Researcher: The target is a cysteine methyltransferase from a Rhodospirillaceae bacterium: MAASEATAEKTPSRALEARIHQVTRQIPVGQVATYGQIALVAGSNTARRVGRAMAMLPMGSDVPWHRVINSQGKIAIRRDGGPNPEQTRRLRDEGVRLDRQGRVDLQAVAWPGPSLQWLEANGYDIEDLILRSQRKGRKGAWVNWKL

The starting antibody Fv, numbered sequentially along each chain: VH: DVQLQESGPSLVKPSQTLSLTCSVTGDSISGFEWSWIRKFPGNRLEYMGYVLFDVLKHYNPSLKSRISITRDTSKNQYYLDLNSVTTEDTATYYCANFGLEYWGQGTLVTVSA VL: DIVLTQSPATLSVTPGNSVSLSCRASQSIGDELHWYQQKSHESPRLLIKYDSERASGIPSRFRGRGRGTRFRLSINSVETEDFGMYFCQQENDDLLTFGGGTKLEIK

Computed backbone of the complex, before any changes:
């Protein structure tokens, strides 16, 4: 128990944002991930930090924020209460179907998470990640390791 | 320049629902996060909950199912409903936006028979 | 819940002198600690975010330092407008919590 928790200190907030972006870029065209899933992989304790990282992206960013949705399959809601039209457009261009409420079929398009090979190549601690994923509840913070 | 202001009753009877409104003005910020915080007598601050993008939310477990944070998309207003209040819910209530960077001025709510 | 313990509860200082306020977390929270000032009859004002980043418009005499479980807010050359309550707040968990506060008062 002790050593990995002591040495697995929190990623600094500046570096955490970069990891959130890095993980988000791995979501393939036509697939989606939840805020909780990105948080788990990037090392954020909360989906809130991922949501903020997406909200604070500069205009014209190439981070595929549109592929990030909530655990119920819903896209972000703009201030007027309707589904975000830019997110809707981008998802549809990638072949992702949305209903009128801005909900996708997660079973059809959910990204299983980055490969273990990619995680290892990019310096992620696989044992720590697996341990953390086993402790998390199912509120959209899970990764499917196909081994 | 964003400004937030709480409004609602200053006195609520026990067992009733406390309902507060946060009105937001200003046009230079895209705040998608709505938070409610309260300050009890004795200077203890308690975070009540947040909603982000209307699709990510978390309520303080100590408030259980008594709390609801919602908004009216046509009025740029955000709401707090706290059910079944007791005198222990007497506090100054604040709304906050964009994380906790923008706070309203606070409104004192007294719960008393 | 992550408990934040602030000390001292009250700190008396003569304007012009410097002070340091302490906040201790019950578990490691990395750098996800923020500081607020609340003067009488005002709402809280964000001073420092993420341990050491000053919020917009905050004078350079306010400085945050810490990591993990131990955090400090320093105020160099305290000015009369600085008297009031200071709170730390953590964002490491979905349930945000505040410290009990330190009252900064004139000596």
């Amino acid at each position: 128990m002790a050593a990995s928790e002591a040495t697995a200190e929190k990623t600094p907030s500046r570096a955490l944002e970069a990891r959130i972006h890095q993980v988000t870029r791995q979501i393939p065209v036509g697939q989606v991930a939840t805020y909780g899933q990105i948080a788990l992989v990037a090392g954020s304790n909360t989906a809130r930090r991922v949501g903020r990282a997406m909200a604070m992206l500069p205009m014209g960013s190439d981070v595929p924020w549109h592929r990030v949705i909530n655990s119920q399959g819903k896209i972000a809601i703009r201030r007027d209460g309707g589904p975000n039209p830019e997110q809707t457009r981008r998802l549809r261009d990638e072949g992702v179907r949305l209903d009128r409420q801005g909900r996708v079929d997660l079973q059809a398009v959910a990204w299983p998470g980055p490969s273990l090979q990619w995680l290892e190549a990019n310096g992620y601690d696989i044992e720590d990640l697996i341990l953390r994923s086993q402790r998390k509840g199912r509120k959209g913070a899970w990764v499917n390791w196909k081994l | 320049d964003v400004q937030l202001q709480e409004s609602g009753p200053s006195l609520v009877k026990p067992s009733q629902t406390l309902s507060l409104t946060c009105s937001v003005t200003g046009d230079s910020i895209s705040g998608f996060e709505w938070s409610w915080i309260r300050k009890f007598p004795g200077n203890r601050l308690e975070y009540m909950g947040y909603v982000l993008f209307d699709v990510l939310k978390h309520y303080n477990p100590s408030l259980k199912s008594r709390i609801s944070i919602t908004r009216d998309t046509s009025k740029n207003q955000y709401y707090l409903d706290l059910n079944s209040v007791t005198t222990e819910d007497t506090a100054t209530y604040y709304c906050a936006n964009f994380g906790l960077e923008y706070w309203g001025q606070g409104t004192l709510v007294t719960v008393s028979a | 819940d992550i408990v934040l313990t602030q000390s001292p509860a009250t700190l008396s200082v003569t304007p012009g002198n410097s002070v340091s306020l302490s906040c201790r977390a019950s578990q490691s929270i990395g750098d996800e600690l923020h500081w607020y000032q609340q003067k009488s009859h005002e709402s809280p004002r964000l001073l420092i975010k993420y341990d050491s980043e000053r919020a917009s418009g905050i004078p350079s005499r306010f400085r945050g330092r810490g990591r993990g479980t131990r955090f400090r807010l320093s105020i160099n050359s305290v000015e009369t407008e600085d008297f009031g309550m200071y709170f730390c707040q953590q964002e490491n968990d979905d349930l945000l919590t505040f410290g009990g506060g330190t009252k900064l008062e004139i000596k």

Modeller: Every structure and every effect on binding described here is a computational prediction, not a measurement.

Researcher: What happens with heavy L52D/light N92Q?

Modeller: That variant ranks far lower than the start and is dropped. Heavy L52 in CDR-H2 rests against target G51, and light N92 in CDR-L3 hydrogen-bonds to target N45. The variant has no reliable pose, so its contacts are unknown. Burying a charge against glycine could be costly, but either swap may be responsible.

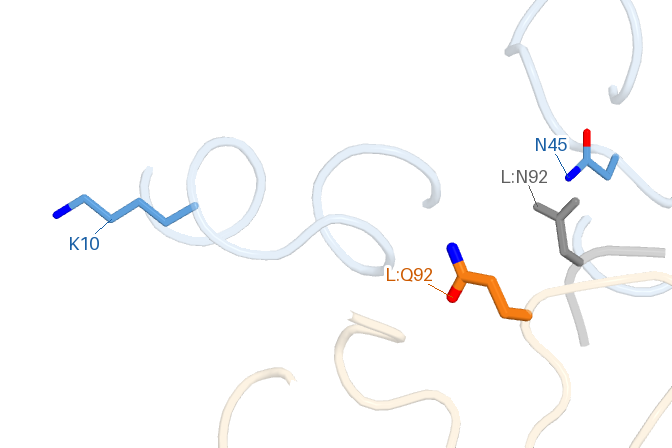
Light N92Q near target K10 and N45, with the old side chain gray, the new one orange and target residues blue. Throughout, dashed lines are the polar contacts of just the one model drawn; the discussion ignores those that don't recur across predictions.

Researcher: What about heavy S35K, in CDR-H1?

Modeller: It ranks higher and becomes the best design so far. The serine has no lasting target contact, while the lysine sits near target R52, where like charges should repel. Elsewhere, light Y50 gains a hydrogen bond to target R52 and light E91 a backbone one to target R48, though some packing is lost. The benefit may come from that rearrangement, since the lysine's own contacts don't explain it.

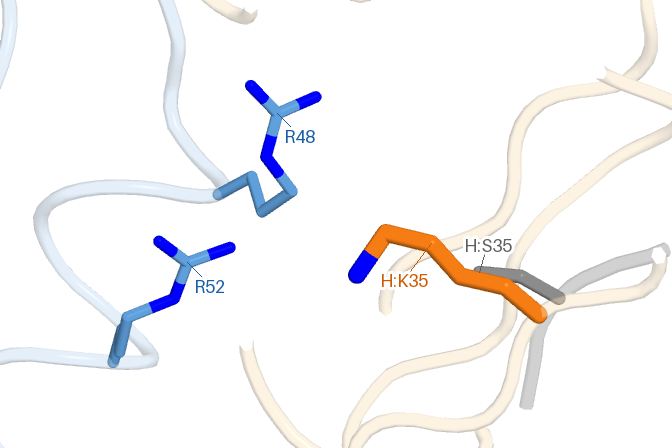
Heavy S35K beside target R48 and R52.

Researcher: And adding heavy I29R in the same loop?

Modeller: This swap is predicted to be helpful and is carried forward with heavy K35. The isoleucine only grazes target R79, and the arginine finds no consistent partner. Heavy V55 gains contact with target Y35 while heavy L52 loses contact with target R48. Nothing there clearly accounts for the gain.

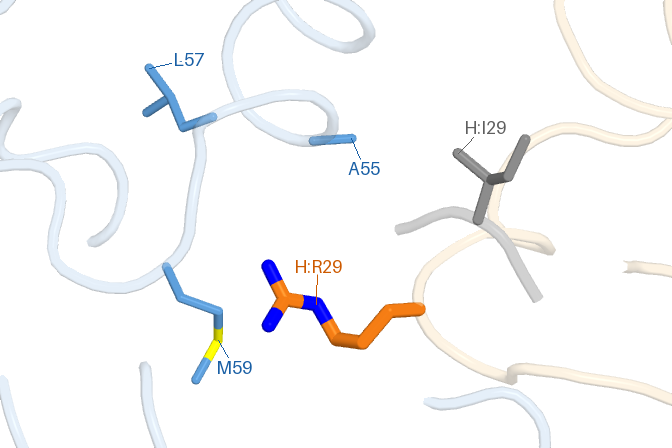
Heavy I29R near target A55, L57 and M59, with the old binder laid onto the new pose.

Researcher: How does heavy E33Q fare?

Modeller: It ranks far below the best design so far, so the glutamate stays. Heavy E33, in CDR-H1, lies against target R48 and forms a salt bridge with target R52. With glutamine, no dependable pose emerges. The two side chains are similar in size, which suggests that the negative charge is needed between these arginines.

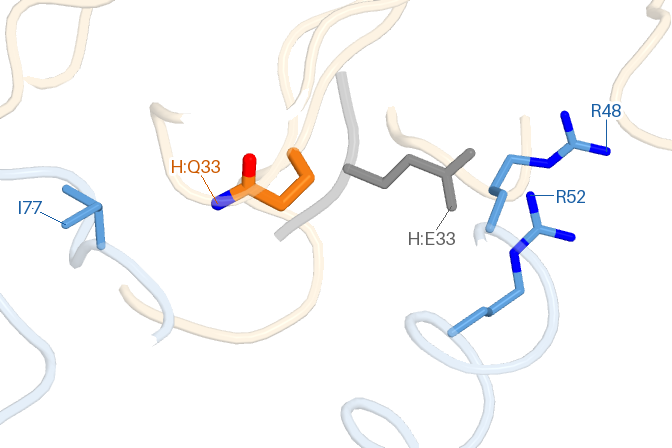
Heavy E33Q with target R48, R52 and I77, the variant laid onto the earlier design's pose.

Researcher: What does light D31S do in CDR-L1?

Modeller: It is predicted to be harmless but no improvement, and isn't kept. The aspartate touches target P12 and S13 and hydrogen-bonds to both the side chain and backbone of S13. Serine retains only the P12 contact. Those bonds appear dispensable here, perhaps because water can replace them.

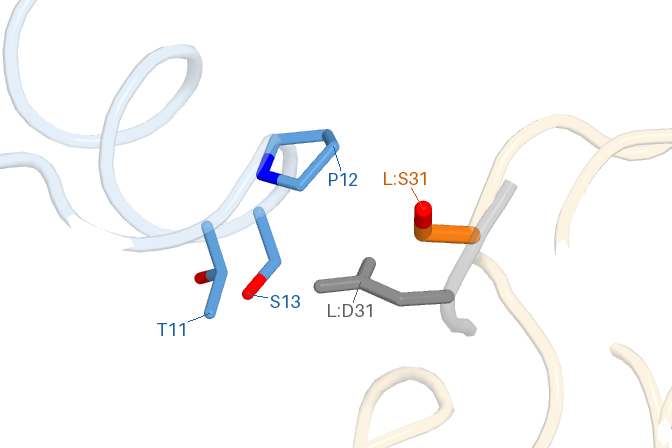
Light D31S beside target T11, P12 and S13.

Researcher: Take heavy V55Y/light L96W.

Modeller: The pair ranks lower and is set aside. Heavy V55, in CDR-H2, nestles against target Y35, N70 and A76, with a backbone hydrogen bond to N70. Tyrosine loses that bond but reaches target I75 and I77 and hydrogen-bonds to target Y35 and the A76 backbone. In CDR-L3, light W96 leans on target R48, which the leucine only brushes.

Meanwhile, heavy F53 loses its backbone hydrogen bond with target I77, heavy D54 its contact with I77, and heavy L56 its contact with target A47. The added bulk may displace neighbours, though neither swap can be singled out.

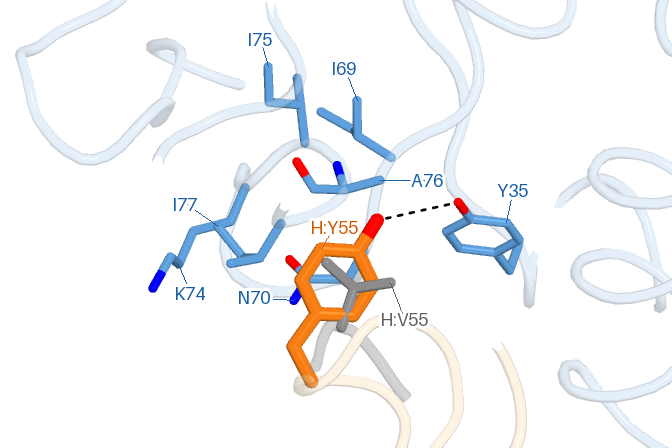
Heavy V55Y among target Y35, I69, N70, K74, I75, A76 and I77.

Researcher: What comes of heavy S28W/G99S?

Modeller: The ranking is about level, so the best design so far stands. In CDR-H1, tryptophan lies against target R79, which the serine hardly reaches. In CDR-H3, the glycine's faint contact with target R52 gives way to a serine with no regular partner. An aromatic ring can suit arginine's flat end, but this pair shows no net benefit.

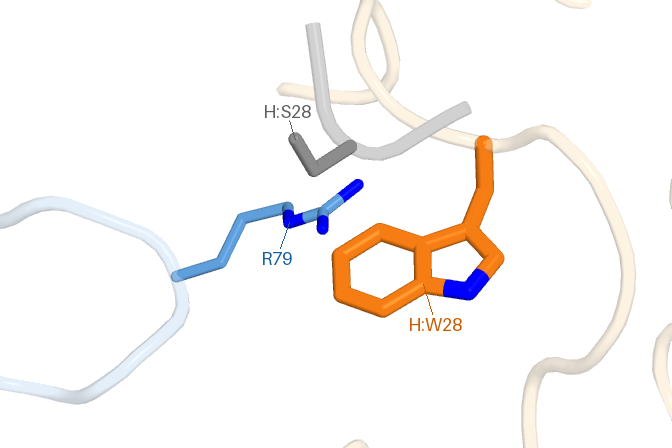
Heavy S28W beside target R79, with the old binder laid onto the new pose.

Researcher: And heavy L52F/light L96V?

Modeller: Together they are predicted to be helpful, and both join the best design so far. Heavy L52 touches just target G51, whereas phenylalanine spans target Y35, G51 and A55. Light V96, like the leucine, only skims target R48. Heavy D54 gains a hydrogen bond to the target I77 backbone, and light D94 a backbone bond to target R48, while heavy F53 and R71 lose bonds to the target backbone.

Glycine and alanine leave room on the target helix that a flat ring plausibly fills. Still, the swaps come together, so the credit can't be divided.

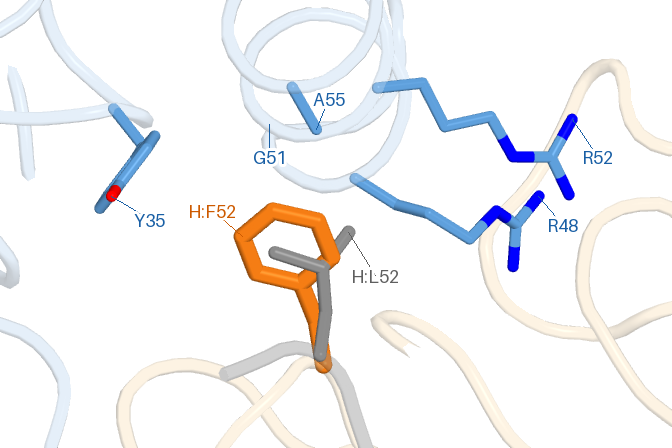
Heavy L52F with target Y35, R48, G51, R52 and A55.

Researcher: Where does heavy F98W/light D31E land?

Modeller: Lower than the best design so far, and neither swap is kept. At heavy 98, in CDR-H3, either ring lies against target R52. Light E31 holds on to target P12 but loses the aspartate's contacts with target S13. Serine loses those too without penalty, so that alone is an unlikely explanation. Either larger side chain might fit less comfortably.

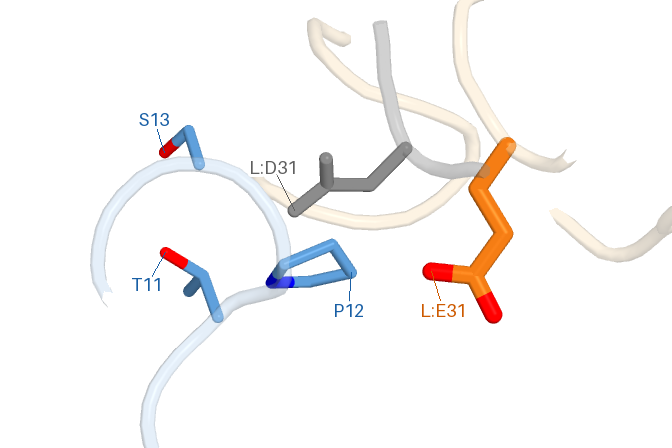
Light D31E beside target T11, P12 and S13.

Researcher: What if the CDR-H1 lysine changes, with heavy K35E?

Modeller: The swap is predicted to be harmful, so lysine remains. It replaces a positive charge near target R48 and R52 with a salt bridge to R48, and hydrogen bonds appear elsewhere. However, heavy F32 loses its packing against target A55 and M56, and heavy E33 its packing against R48. This position may matter more for how it seats the loop than for pairing charges.

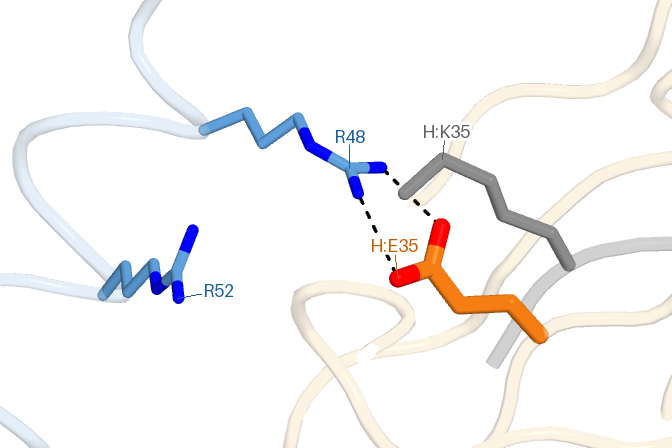
Heavy K35E beside target R48 and R52.

Researcher: How about light E91D, in CDR-L3?

Modeller: That ranks lower and is discarded. Both acids form a salt bridge with target R52 and a backbone hydrogen bond to target R48. The losses are in CDR-H2, where heavy F52 leaves target Y35 and heavy V55 leaves target I75. Holding the bridge with a shorter side chain may shift the binder slightly.

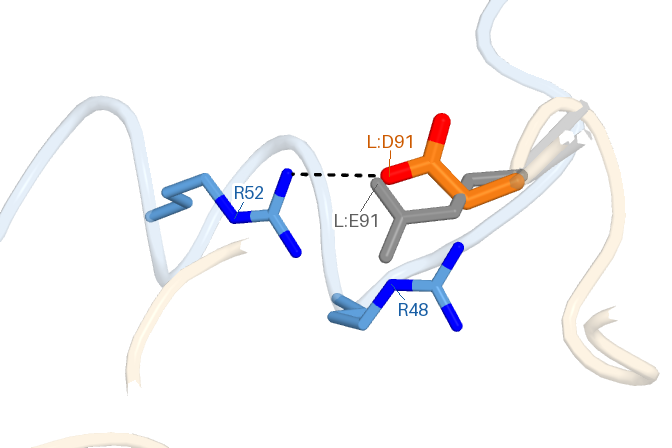
Light E91D beside target R48 and R52.

Researcher: And the same substitution in the other chain, heavy E33D?

Modeller: It is predicted to be very harmful and is not adopted. The glutamate bridges to target R52 and lies along target R48, but the aspartate variant yields no trustworthy pose. Glutamine keeps the length and aspartate keeps the charge, and both rank far lower, so this site seems to need reach and charge together.

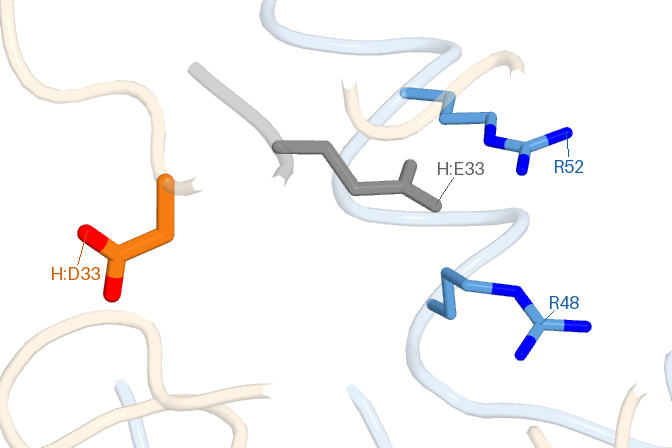
Heavy E33D with target R48 and R52, the variant laid onto the earlier design's pose.

Researcher: What does light E91D/N92Y give?

Modeller: It ranks about the same as the best design so far, which stays. Light D91 again keeps the glutamate's bonds. Light Y92 preserves the backbone hydrogen bond to target N45 and trades the asparagine's side-chain bond for packing against it. Light D94 loses its backbone bond to target R48. Since light E91D alone ranks lower, the tyrosine appears to compensate, possibly through that packing.

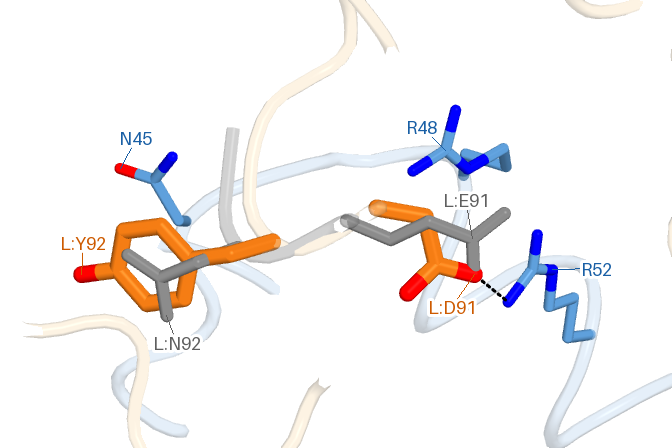
Light E91D/N92Y with target N45, R48 and R52.

Researcher: What about light D93T, next along that loop?

Modeller: The prediction is harmless, with no real gain, so it isn't taken up. Either residue hydrogen-bonds to target R48 through its own backbone, which probably makes the side chain less important. Heavy E33 gains a salt bridge to target R48 without lifting the ranking.

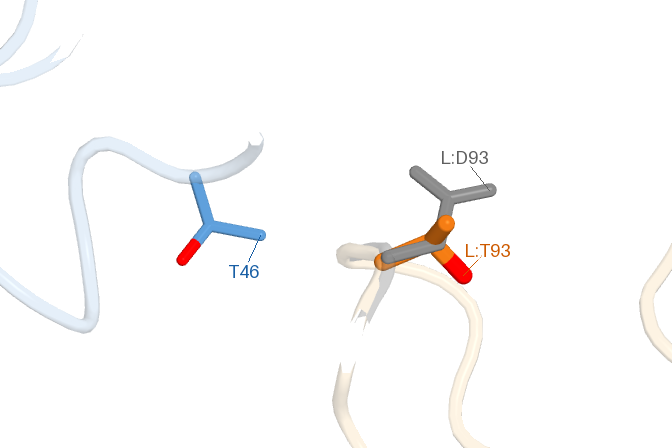
Light D93T near target T46.

Researcher: And heavy D54M, in CDR-H2?

Modeller: This variant ranks much lower and is left behind. The aspartate touches target I77 and hydrogen-bonds to its backbone, while with methionine the complex has no well-defined pose. A nearby isoleucine might seem to invite a hydrophobic partner, but its exposed backbone probably needs a hydrogen-bond acceptor, a role methionine fills poorly.

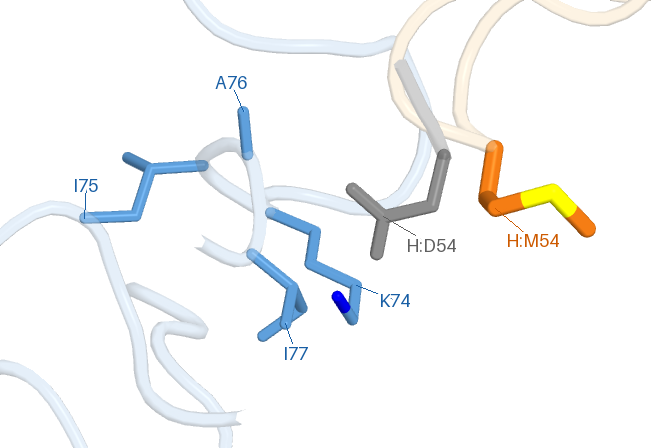
Heavy D54M with target K74, I75, A76 and I77, the variant laid onto the earlier design's pose.

Researcher: Which design is best overall?

Modeller: The one carrying heavy I29R/S35K/L52F and light L96V. It ranks far higher than the start, and its interface is confidently predicted: VH: DVQLQESGPSLVKPSQTLSLTCSVTGDSRSGFEWKWIRKFPGNRLEYMGYVFFDVLKHYNPSLKSRISITRDTSKNQYYLDLNSVTTEDTATYYCANFGLEYWGQGTLVTVSA VL: DIVLTQSPATLSVTPGNSVSLSCRASQSIGDELHWYQQKSHESPRLLIKYDSERASGIPSRFRGRGRGTRFRLSINSVETEDFGMYFCQQENDDLVTFGGGTKLEIK

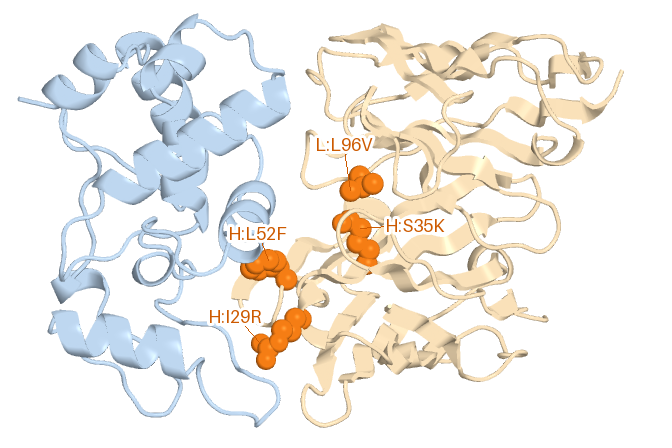
The whole final complex, with the target pale blue, the binder pale orange and the side chains changed from the start as orange spheres.

Researcher: So what does this target want from a binder?

Modeller: The predictions favor long acidic side chains facing target R48 and R52, above all heavy E33, supported by light E91. They also favor heavy D54 against the backbone of target I77. Between these polar sites, the best design lays heavy F52 over target Y35, G51 and A55, with compact heavy V55 alongside and heavy F32 against target A55 and M56. Heavy K35 and R29 are favored too, though apparently for indirect reasons.

Light 31 tolerates serine, light 93 threonine, and light 92 tyrosine when paired with light D91. The predictions argue against shortening or neutralizing heavy E33, making heavy 54 hydrophobic, or putting glutamate at heavy 35 merely to match the target's charge. Judging only from paired swaps, an acid at heavy 52 and extra bulk at heavy 55 and 98 or light 31 and 96 also warrant caution.